# Nanobody loops against Cystatin-B

How does a binder grip a surface where helix, strand and loop meet, and where polar, charged and nonpolar side chains lie close together? Every contact displaces water, so it must repay that cost through close packing or a well-placed hydrogen bond. Here the surface belongs to Cystatin-B from Cynoglossus semilaevis, and the binder is a nanobody (VHH). All structures and binding effects described here are computed predictions, and none has been measured.

Target sequence: MLCGGVNPEMPADKNIQEICDKMKSYVENHAGKKYSVFKAKTYRTQPVAGTNYFVKVHVGGEEYVHLQIFEPLTCNGGEITLSKVELTKTQLFNLYG

Starting nanobody: QVQLQESGGGLVQPGGSLRLSCAASGDFRSIPVSGWYRQSPGKQRELVATILQDGSESHVYSVKGRFTISRENAKNAWYLQMNSLKPEDTGVYYCHAFLLSGSDSWGQGTQVTVSS

Predicted structure:
Amino acid sequence: MLCGGVNPEMPADKNIQEICDKMKSYVENHAGKKYSVFKAKTYRTQPVAGTNYFVKVHVGGEEYVHLQIFEPLTCNGGEITLSKVELTKTQLFNLYG
Amino acid sequence: QVQLQESGGGLVQPGGSLRLSCAASGDFRSIPVSGWYRQSPGKQRELVATILQDGSESHVYSVKGRFTISRENAKNAWYLQMNSLKPEDTGVYYCHAFLLSGSDSWGQGTQVTVSS
Repeated sequence: MLCGGVNPEMPADKNIQEICDKMKSYVENHAGKKYSVFKAKTYRTQPVAGTNYFVKVHVGGEEYVHLQIFEPLTCNGGEITLSKVELTKTQLFNLYG
Repeated sequence: QVQLQESGGGLVQPGGSLRLSCAASGDFRSIPVSGWYRQSPGKQRELVATILQDGSESHVYSVKGRFTISRENAKNAWYLQMNSLKPEDTGVYYCHAFLLSGSDSWGQGTQVTVSS
């Protein structure tokens, strides 16, 4: 099984937005606030034992969050999970993550 | 249902340190987001820190560089290391779990008092 490089950045599509929507409540809980705007703009994928998604999400005004989401292979039976969140105005607080 | 139990609170002098612990028990598969909140007298409960299942953490603005959250998934536990404590850190600290179901679970709270 190869941990390949990250694929080129692409515009978000309906599938990526659906994945982000599944993570929205976890992102909001982690950030400590609710988002009325949660629009995926671009993403990258990385093949692993499943897929890592790296998604840039617009959350209103000039504010963006970056998400890392892991989708396991269906045959492995795992749940899609939110691995990392990078908050825009709080980038200094993510130095350890 | 999930039960959360805090420990490690107490009285400490300014500049001191405390380590809070939270242990989760009960019927759950995993806890996607674990965290700590606090409530000072007369104020709203505020987020202190959160940590994702893979160990990625986010910190609140008010505790910059002084507090560190950590997590032991095998023990269903997470911790808040509080260093360089100040009187304004005084309050009741609650552990928090955001479950796969989308429900919140809260501990009963542990008092932290920073006073000379």

Numbering runs sequentially along each chain rather than following an antibody scheme. All substitutions are in the nanobody. Each mutant is built from and compared with the baseline, the best design so far, and its substitutions are kept only if it becomes the new baseline.

## The CDR loops and the target's Tyr26

What does H59W do in CDR2? The starting design has no reliable docking position, so His59 has no known partners. Predicted affinity decreases. The mutant cannot be placed reliably either, which leaves no contacts to explain the drop.

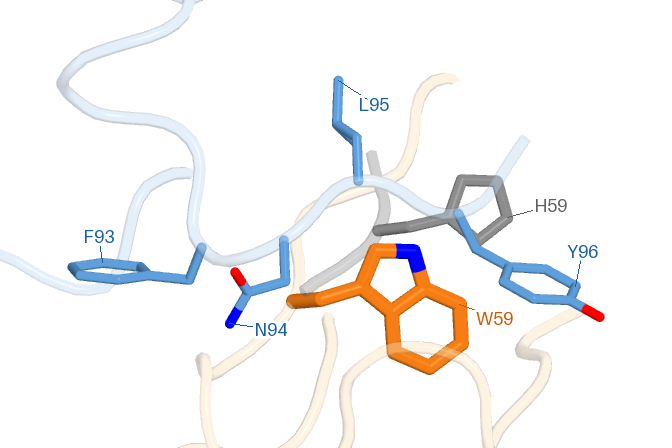
H59W is shown near the target's Phe93, Asn94, Leu95 and Tyr96, with the old side chain gray, the new one orange and target residues blue. Throughout, dashed lines are the polar contacts of just the one model drawn; some don't hold up in repeat predictions, and the text doesn't count them.

How do P32A in CDR1 and H96N in CDR3 fare together? Again, neither original residue has contacts that can be trusted. The mutant is predicted to bind more tightly and becomes the baseline. Its Ala32 packs against the target's Tyr26, while its Asn96 makes no consistent contact. Removing proline may free CDR1 to settle against the helix, but this pair cannot show which substitution is responsible.

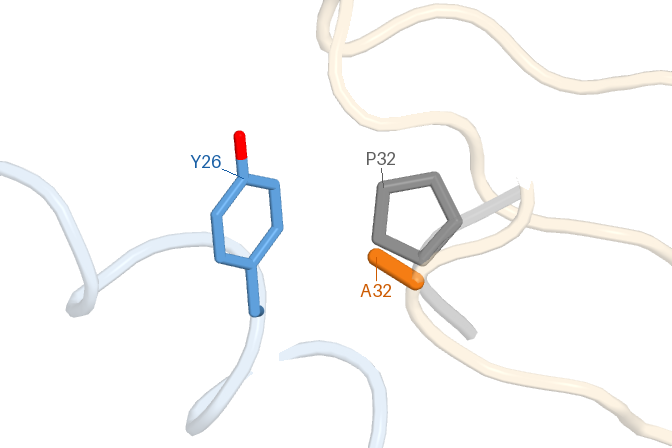
P32A is shown beside the target's Tyr26.

What happens with L100E in CDR3? Leu100 packs against the target's Tyr26 and also hydrogen-bonds to it through the nanobody backbone. Predicted binding is much weaker, and the model no longer settles on a pose. A carboxylate that prefers water is probably a poor replacement for leucine's nonpolar surface against an aromatic ring.

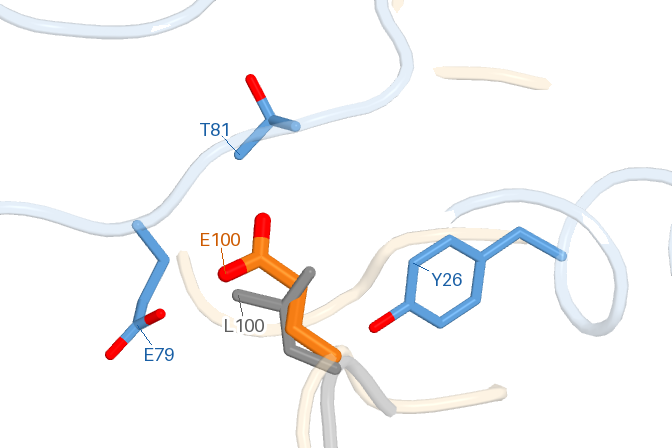
L100E is laid onto the baseline's pose, with the target's Tyr26, Glu79 and Thr81.

What follows from pairing A32P with D104N? Ala32 rests on the target's Tyr26, and Asp104 in CDR3 just brushes the target's Asn29. This mutant underperforms in silico and has no dependable pose. Either the restored proline or the lost charge could be at fault.

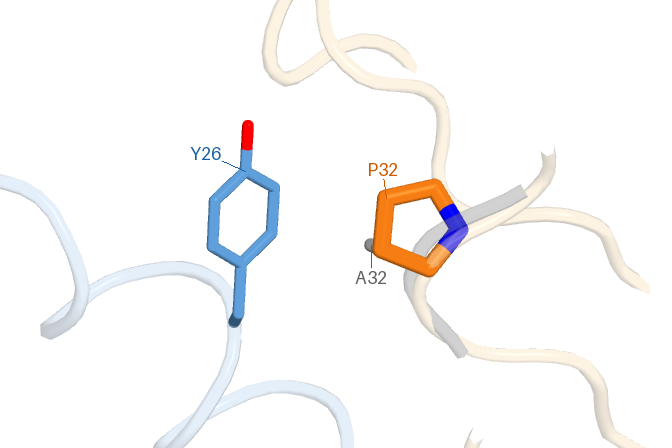
A32P is shown next to the target's Tyr26.

How does L99I, a swap between isomers, affect CDR3? Leu99 only grazes the target's Tyr26. Predicted affinity decreases sharply, and the docking becomes uncertain. So slight a contact does not explain this, though the side chain's shape may matter to the conformation of the loop.

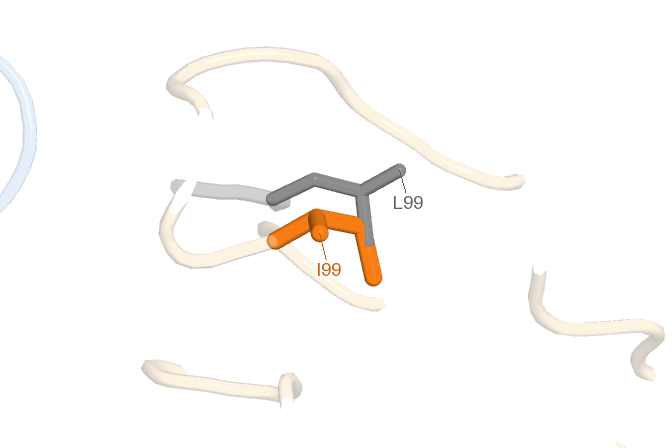
L99I is shown with no target residue close enough to draw.

## The target's helix from Ser25 to His30

What is the effect of S58M with F98Q? Ser58 in CDR2 packs on the target's His30 and hydrogen-bonds to its backbone, while Phe98 in CDR3 covers the target's Ser25, Tyr26 and Asn29. The mutant scores far below the baseline in the predictions, with no clear pose. It gives up both a hydroxyl and an aromatic ring, and either loss could matter.

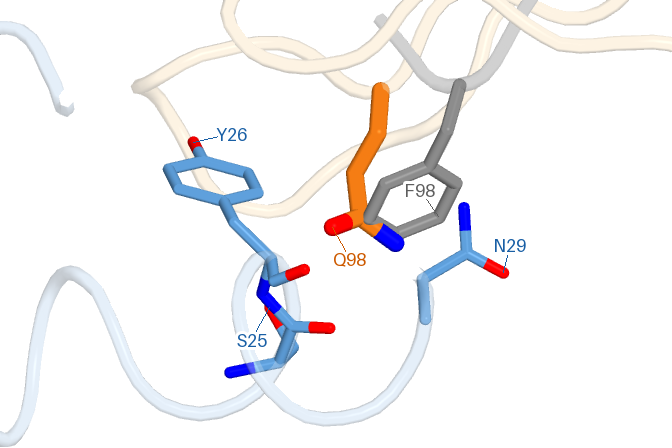
F98Q is shown against the target's Ser25, Tyr26 and Asn29.

What does E57A change in CDR2? Glu57 makes only glancing contact with the target's His30. Predicted affinity increases, and this mutant takes over as the baseline. Ala57 touches His30 just as lightly, so the contacts do not account for the gain. Shedding a long, charged side chain that does little at the interface may be the reason.

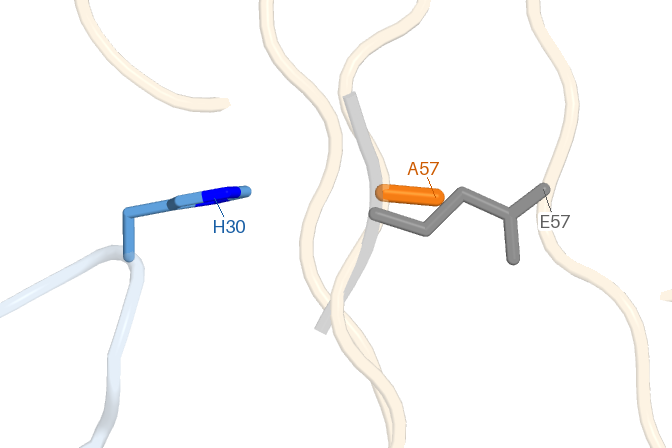
E57A is shown near the target's His30.

How does the nanobody respond to S56I plus D104N? Ser56 in CDR2 lightly touches the target's His30, Lys84 and Val85, and Asp104 skims the target's Asn29. The mutant is predicted to bind much more weakly and cannot be docked with confidence. Branched isoleucine may crowd the site, but D104N could also contribute.

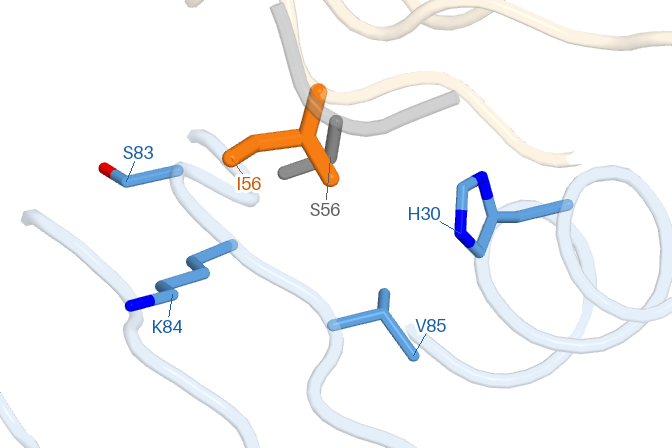
S56I is shown with the target's His30, Ser83, Lys84 and Val85.

What does F98S do as a single substitution? The ring of Phe98 lies across the target's Ser25, Tyr26 and Asn29. Predicted binding is far weaker, and no stable pose emerges. Serine, like the glutamine tried earlier, probably cannot replace a broad nonpolar face on the helix, and this time no second substitution shares the blame.

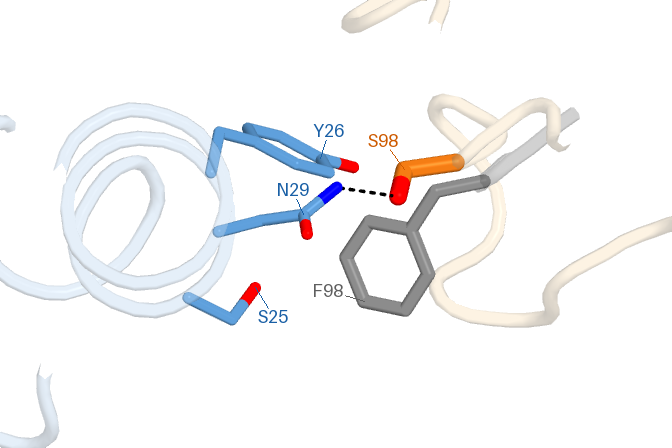
F98S is shown beside the target's Ser25, Tyr26 and Asn29.

Does I51V matter in CDR2? Ile51 is only marginally in contact with the target's His30. Predicted affinity is essentially unchanged, so the baseline keeps isoleucine. Val51 makes the same faint contact, suggesting that the missing carbon does little at the interface.

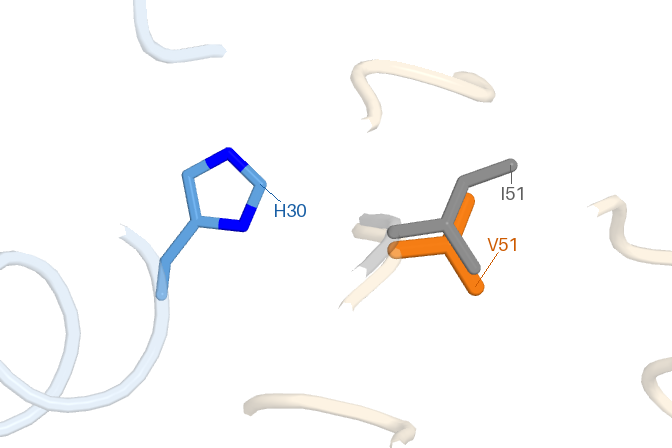
I51V is shown near the target's His30.

What happens when A32P is made alone? Ala32 sits against the target's Tyr26. The mutant underperforms heavily in silico. Pro32 still packs on Tyr26, so that contact does not explain the difference. Proline restricts the backbone and lacks an amide hydrogen, which may distort CDR1. The result suggests that P32A contributed to the earlier gain.

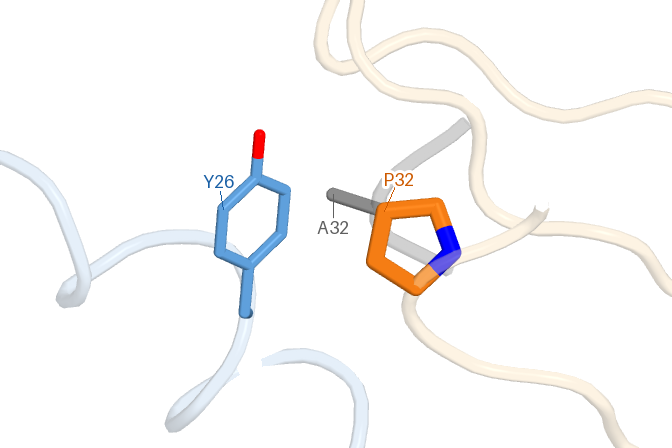
A32P is shown against the target's Tyr26.

How do V33N and T50Y act together? Val33 in CDR1 packs against the target's Tyr26, Asn29 and His30. Thr50 in CDR2 packs on that same histidine and forms hydrogen bonds with it, including to its backbone. Predicted affinity decreases steeply, and the pose is no longer defined. Asparagine makes a nonpolar contact polar, and tyrosine is probably too long to reproduce threonine's bonds, but their effects cannot be separated.

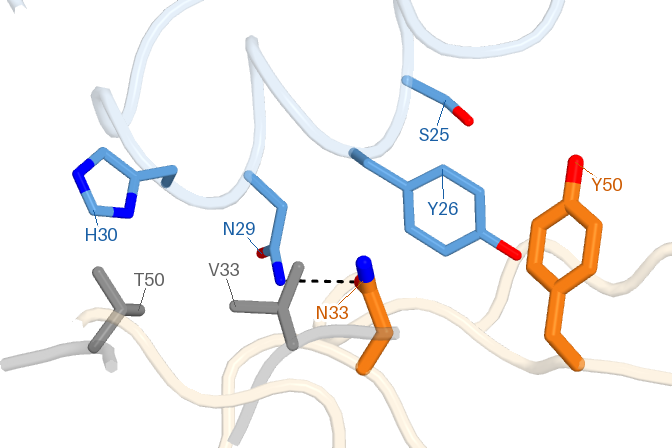
V33N and T50Y are shown with the target's Ser25, Tyr26, Asn29 and His30.

What comes of V33I combined with D54F? Val33 nestles among the target's Tyr26, Asn29 and His30, while Asp54 in CDR2 packs on the target's strand at Ser83 and Lys84. This mutant is predicted to bind far more weakly and finds no convincing pose. Both replacements are larger, so crowding at either position is plausible.

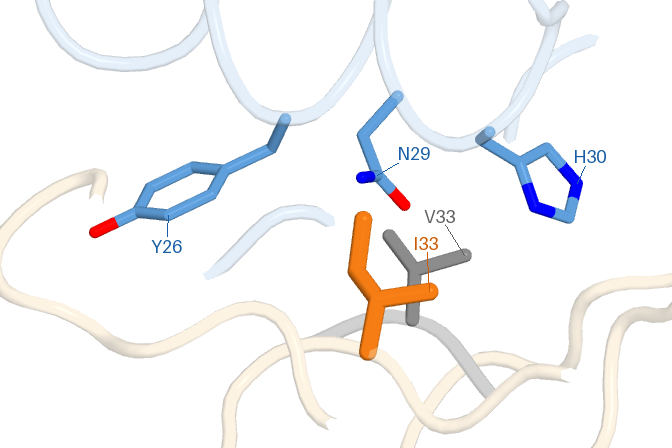
V33I is shown among the target's Tyr26, Asn29 and His30.

## The target's strand from Leu82 to Val85

What does S56W do beside the strand? Ser56 has only light contact with the target's His30, Lys84 and Val85. In the predictions, the mutant scores below the baseline. Trp56 packs on those residues, reaches the target's Asn94 and Tyr96, and hydrogen-bonds to the Val85 backbone. The nanobody shifts, however. Its Asp54 gains a hydrogen bond to the target's Ser83 but stops packing on Lys84, while its Val33 and Leu52 lose the target's His30 and Val85, respectively. Accommodating the large ring appears to cost more than its contacts return.

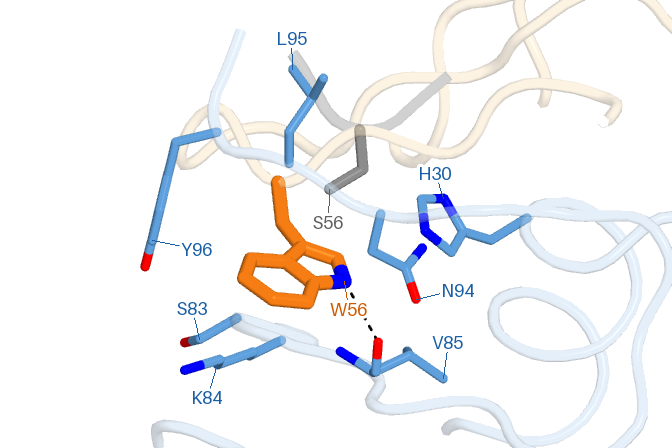
S56W is shown with target residues including His30, Lys84, Val85, Asn94 and Tyr96.

And what about D54G? Asp54 lies against the target's Ser83 and Lys84. Predicted affinity increases greatly, making this mutant the baseline. Gly54 forms a backbone-to-backbone hydrogen bond with the target's Ser83, and the nanobody's Ser56 gains a hydrogen bond to the backbone of the target's Val85. Glycine has no side chain and can adopt unusual backbone angles, which probably lets CDR2 fit closely against the strand.

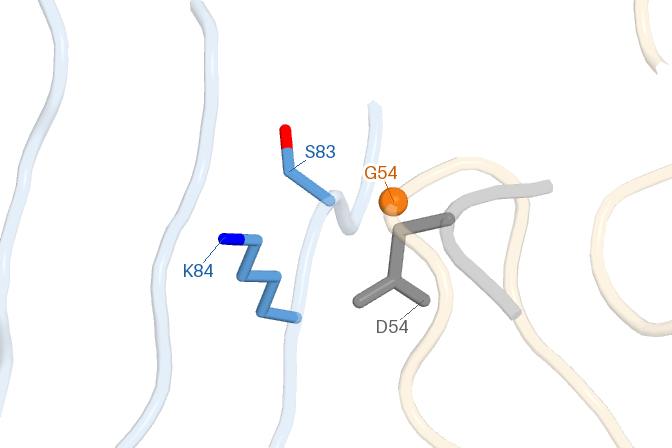
D54G is shown beside the target's Ser83 and Lys84.

## CDR3 and CDR2 across the site

What is the result of L99F? Leu99 still just brushes the target's Tyr26. Predicted binding is much weaker. Phe99 touches Tyr26 no more than leucine does, and over in CDR2, Gly54 loses its backbone bond to the target's Ser83. Together with L99I, this suggests that position 99 helps shape CDR3 and thereby seat the whole nanobody.

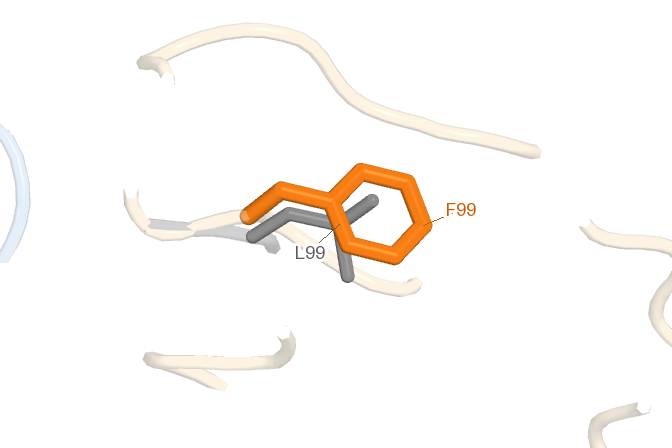
L99F is shown without target residues, as none lies near enough.

How does L52E fare alongside H59W? Leu52 in CDR2 spans helix and strand, packing on the target's His30, Leu82, Lys84 and Val85. His59 grazes the target's Tyr96. The mutant falls far short of the baseline in silico and has no trustworthy pose. Burying a charge in leucine's place is probably costly, but H59W lowered predicted affinity on its own earlier, so both may contribute.

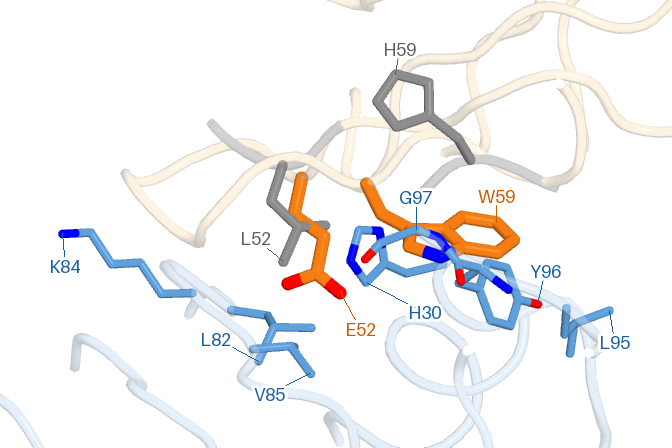
L52E and H59W are laid onto the baseline's pose, with target residues including His30, Leu82, Lys84, Val85 and Tyr96.

What does L100G do to CDR3? Leu100 now packs on the target's Tyr26 and Glu79, and its backbone hydrogen-bonds to Tyr26. Predicted affinity decreases by a wide margin. Gly100 keeps the hydrogen bond but loses the packing, the pose shifts, and Gly54 loses its bond to the target's Ser83. As with L100E, the likely cause is the loss of a nonpolar side chain that steadies the nanobody.

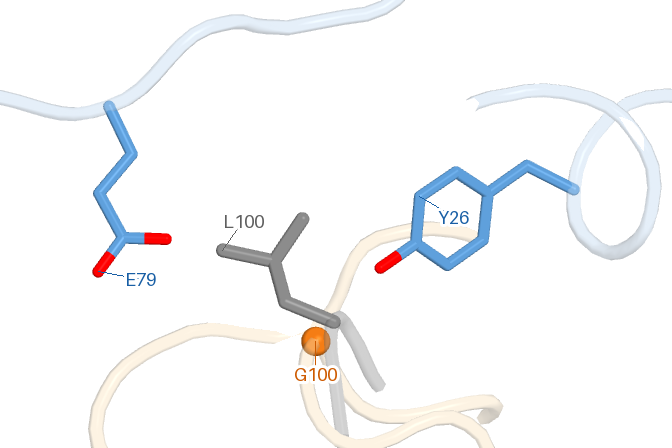
L100G is shown with the target's Tyr26 and Glu79.

What happens with S56K? Ser56 hydrogen-bonds to the backbone of the target's Val85. The mutant is predicted to bind much more weakly, and its position on the target becomes uncertain. Lysine brings a positive charge near the target's Lys84, but size may be the broader problem, since the isoleucine and tryptophan tried here are also larger than serine.

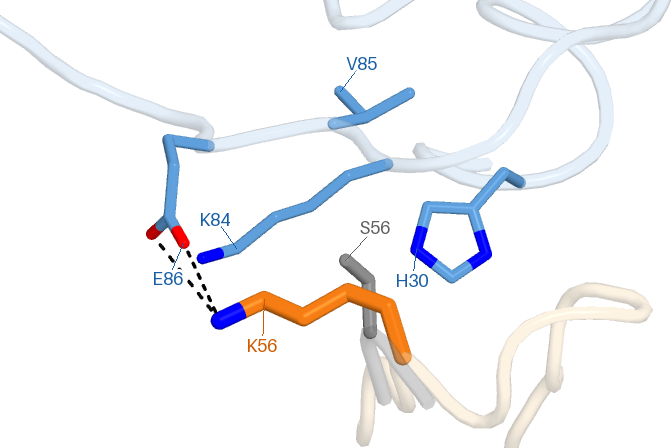
S56K is shown near the target's His30, Lys84, Val85 and Glu86.

## What this target wants

The best design carries P32A, D54G, E57A and H96N. It has a confidently modelled interface and is predicted to bind far more tightly than the starting nanobody.

Final nanobody: QVQLQESGGGLVQPGGSLRLSCAASGDFRSIAVSGWYRQSPGKQRELVATILQGGSASHVYSVKGRFTISRENAKNAWYLQMNSLKPEDTGVYYCNAFLLSGSDSWGQGTQVTVSS

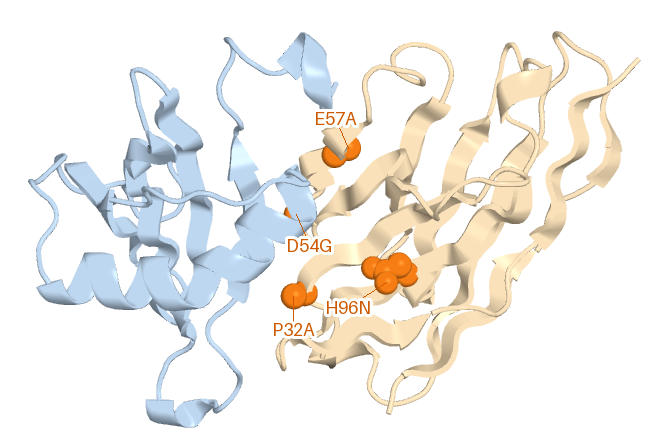
The whole final complex is shown with the target pale blue, the nanobody pale orange and side chains that differ from the start as orange spheres.

The predictions favor nonpolar packing around the target's Tyr26. The nanobody supplies it with a small Ala32, a compact Val33, an aromatic Phe98 and an aliphatic Leu100, whose backbone adds a hydrogen bond. Leu99 hardly touches the target, yet fares better than isoleucine or phenylalanine.

At the target's His30, the modelled interface uses the nanobody's small, hydrogen-bonding Thr50, packing from Ser58, and a nonpolar Leu52 that bridges to the strand. These residues and Val33 were changed only in pairs of substitutions, so their individual requirements are less certain.

Along the strand, the predictions favor small residues that bond to the target's backbone: Gly54 to the target's Ser83, and Ser56 to its Val85. Nearby in CDR2, alanine is preferred to glutamate at 57, and position 51 accepts isoleucine or valine.

In the nanobody, the predictions argue against proline at 32, bulky side chains at 56, tryptophan at 59, a small polar residue at 98, and glutamate or glycine at 100.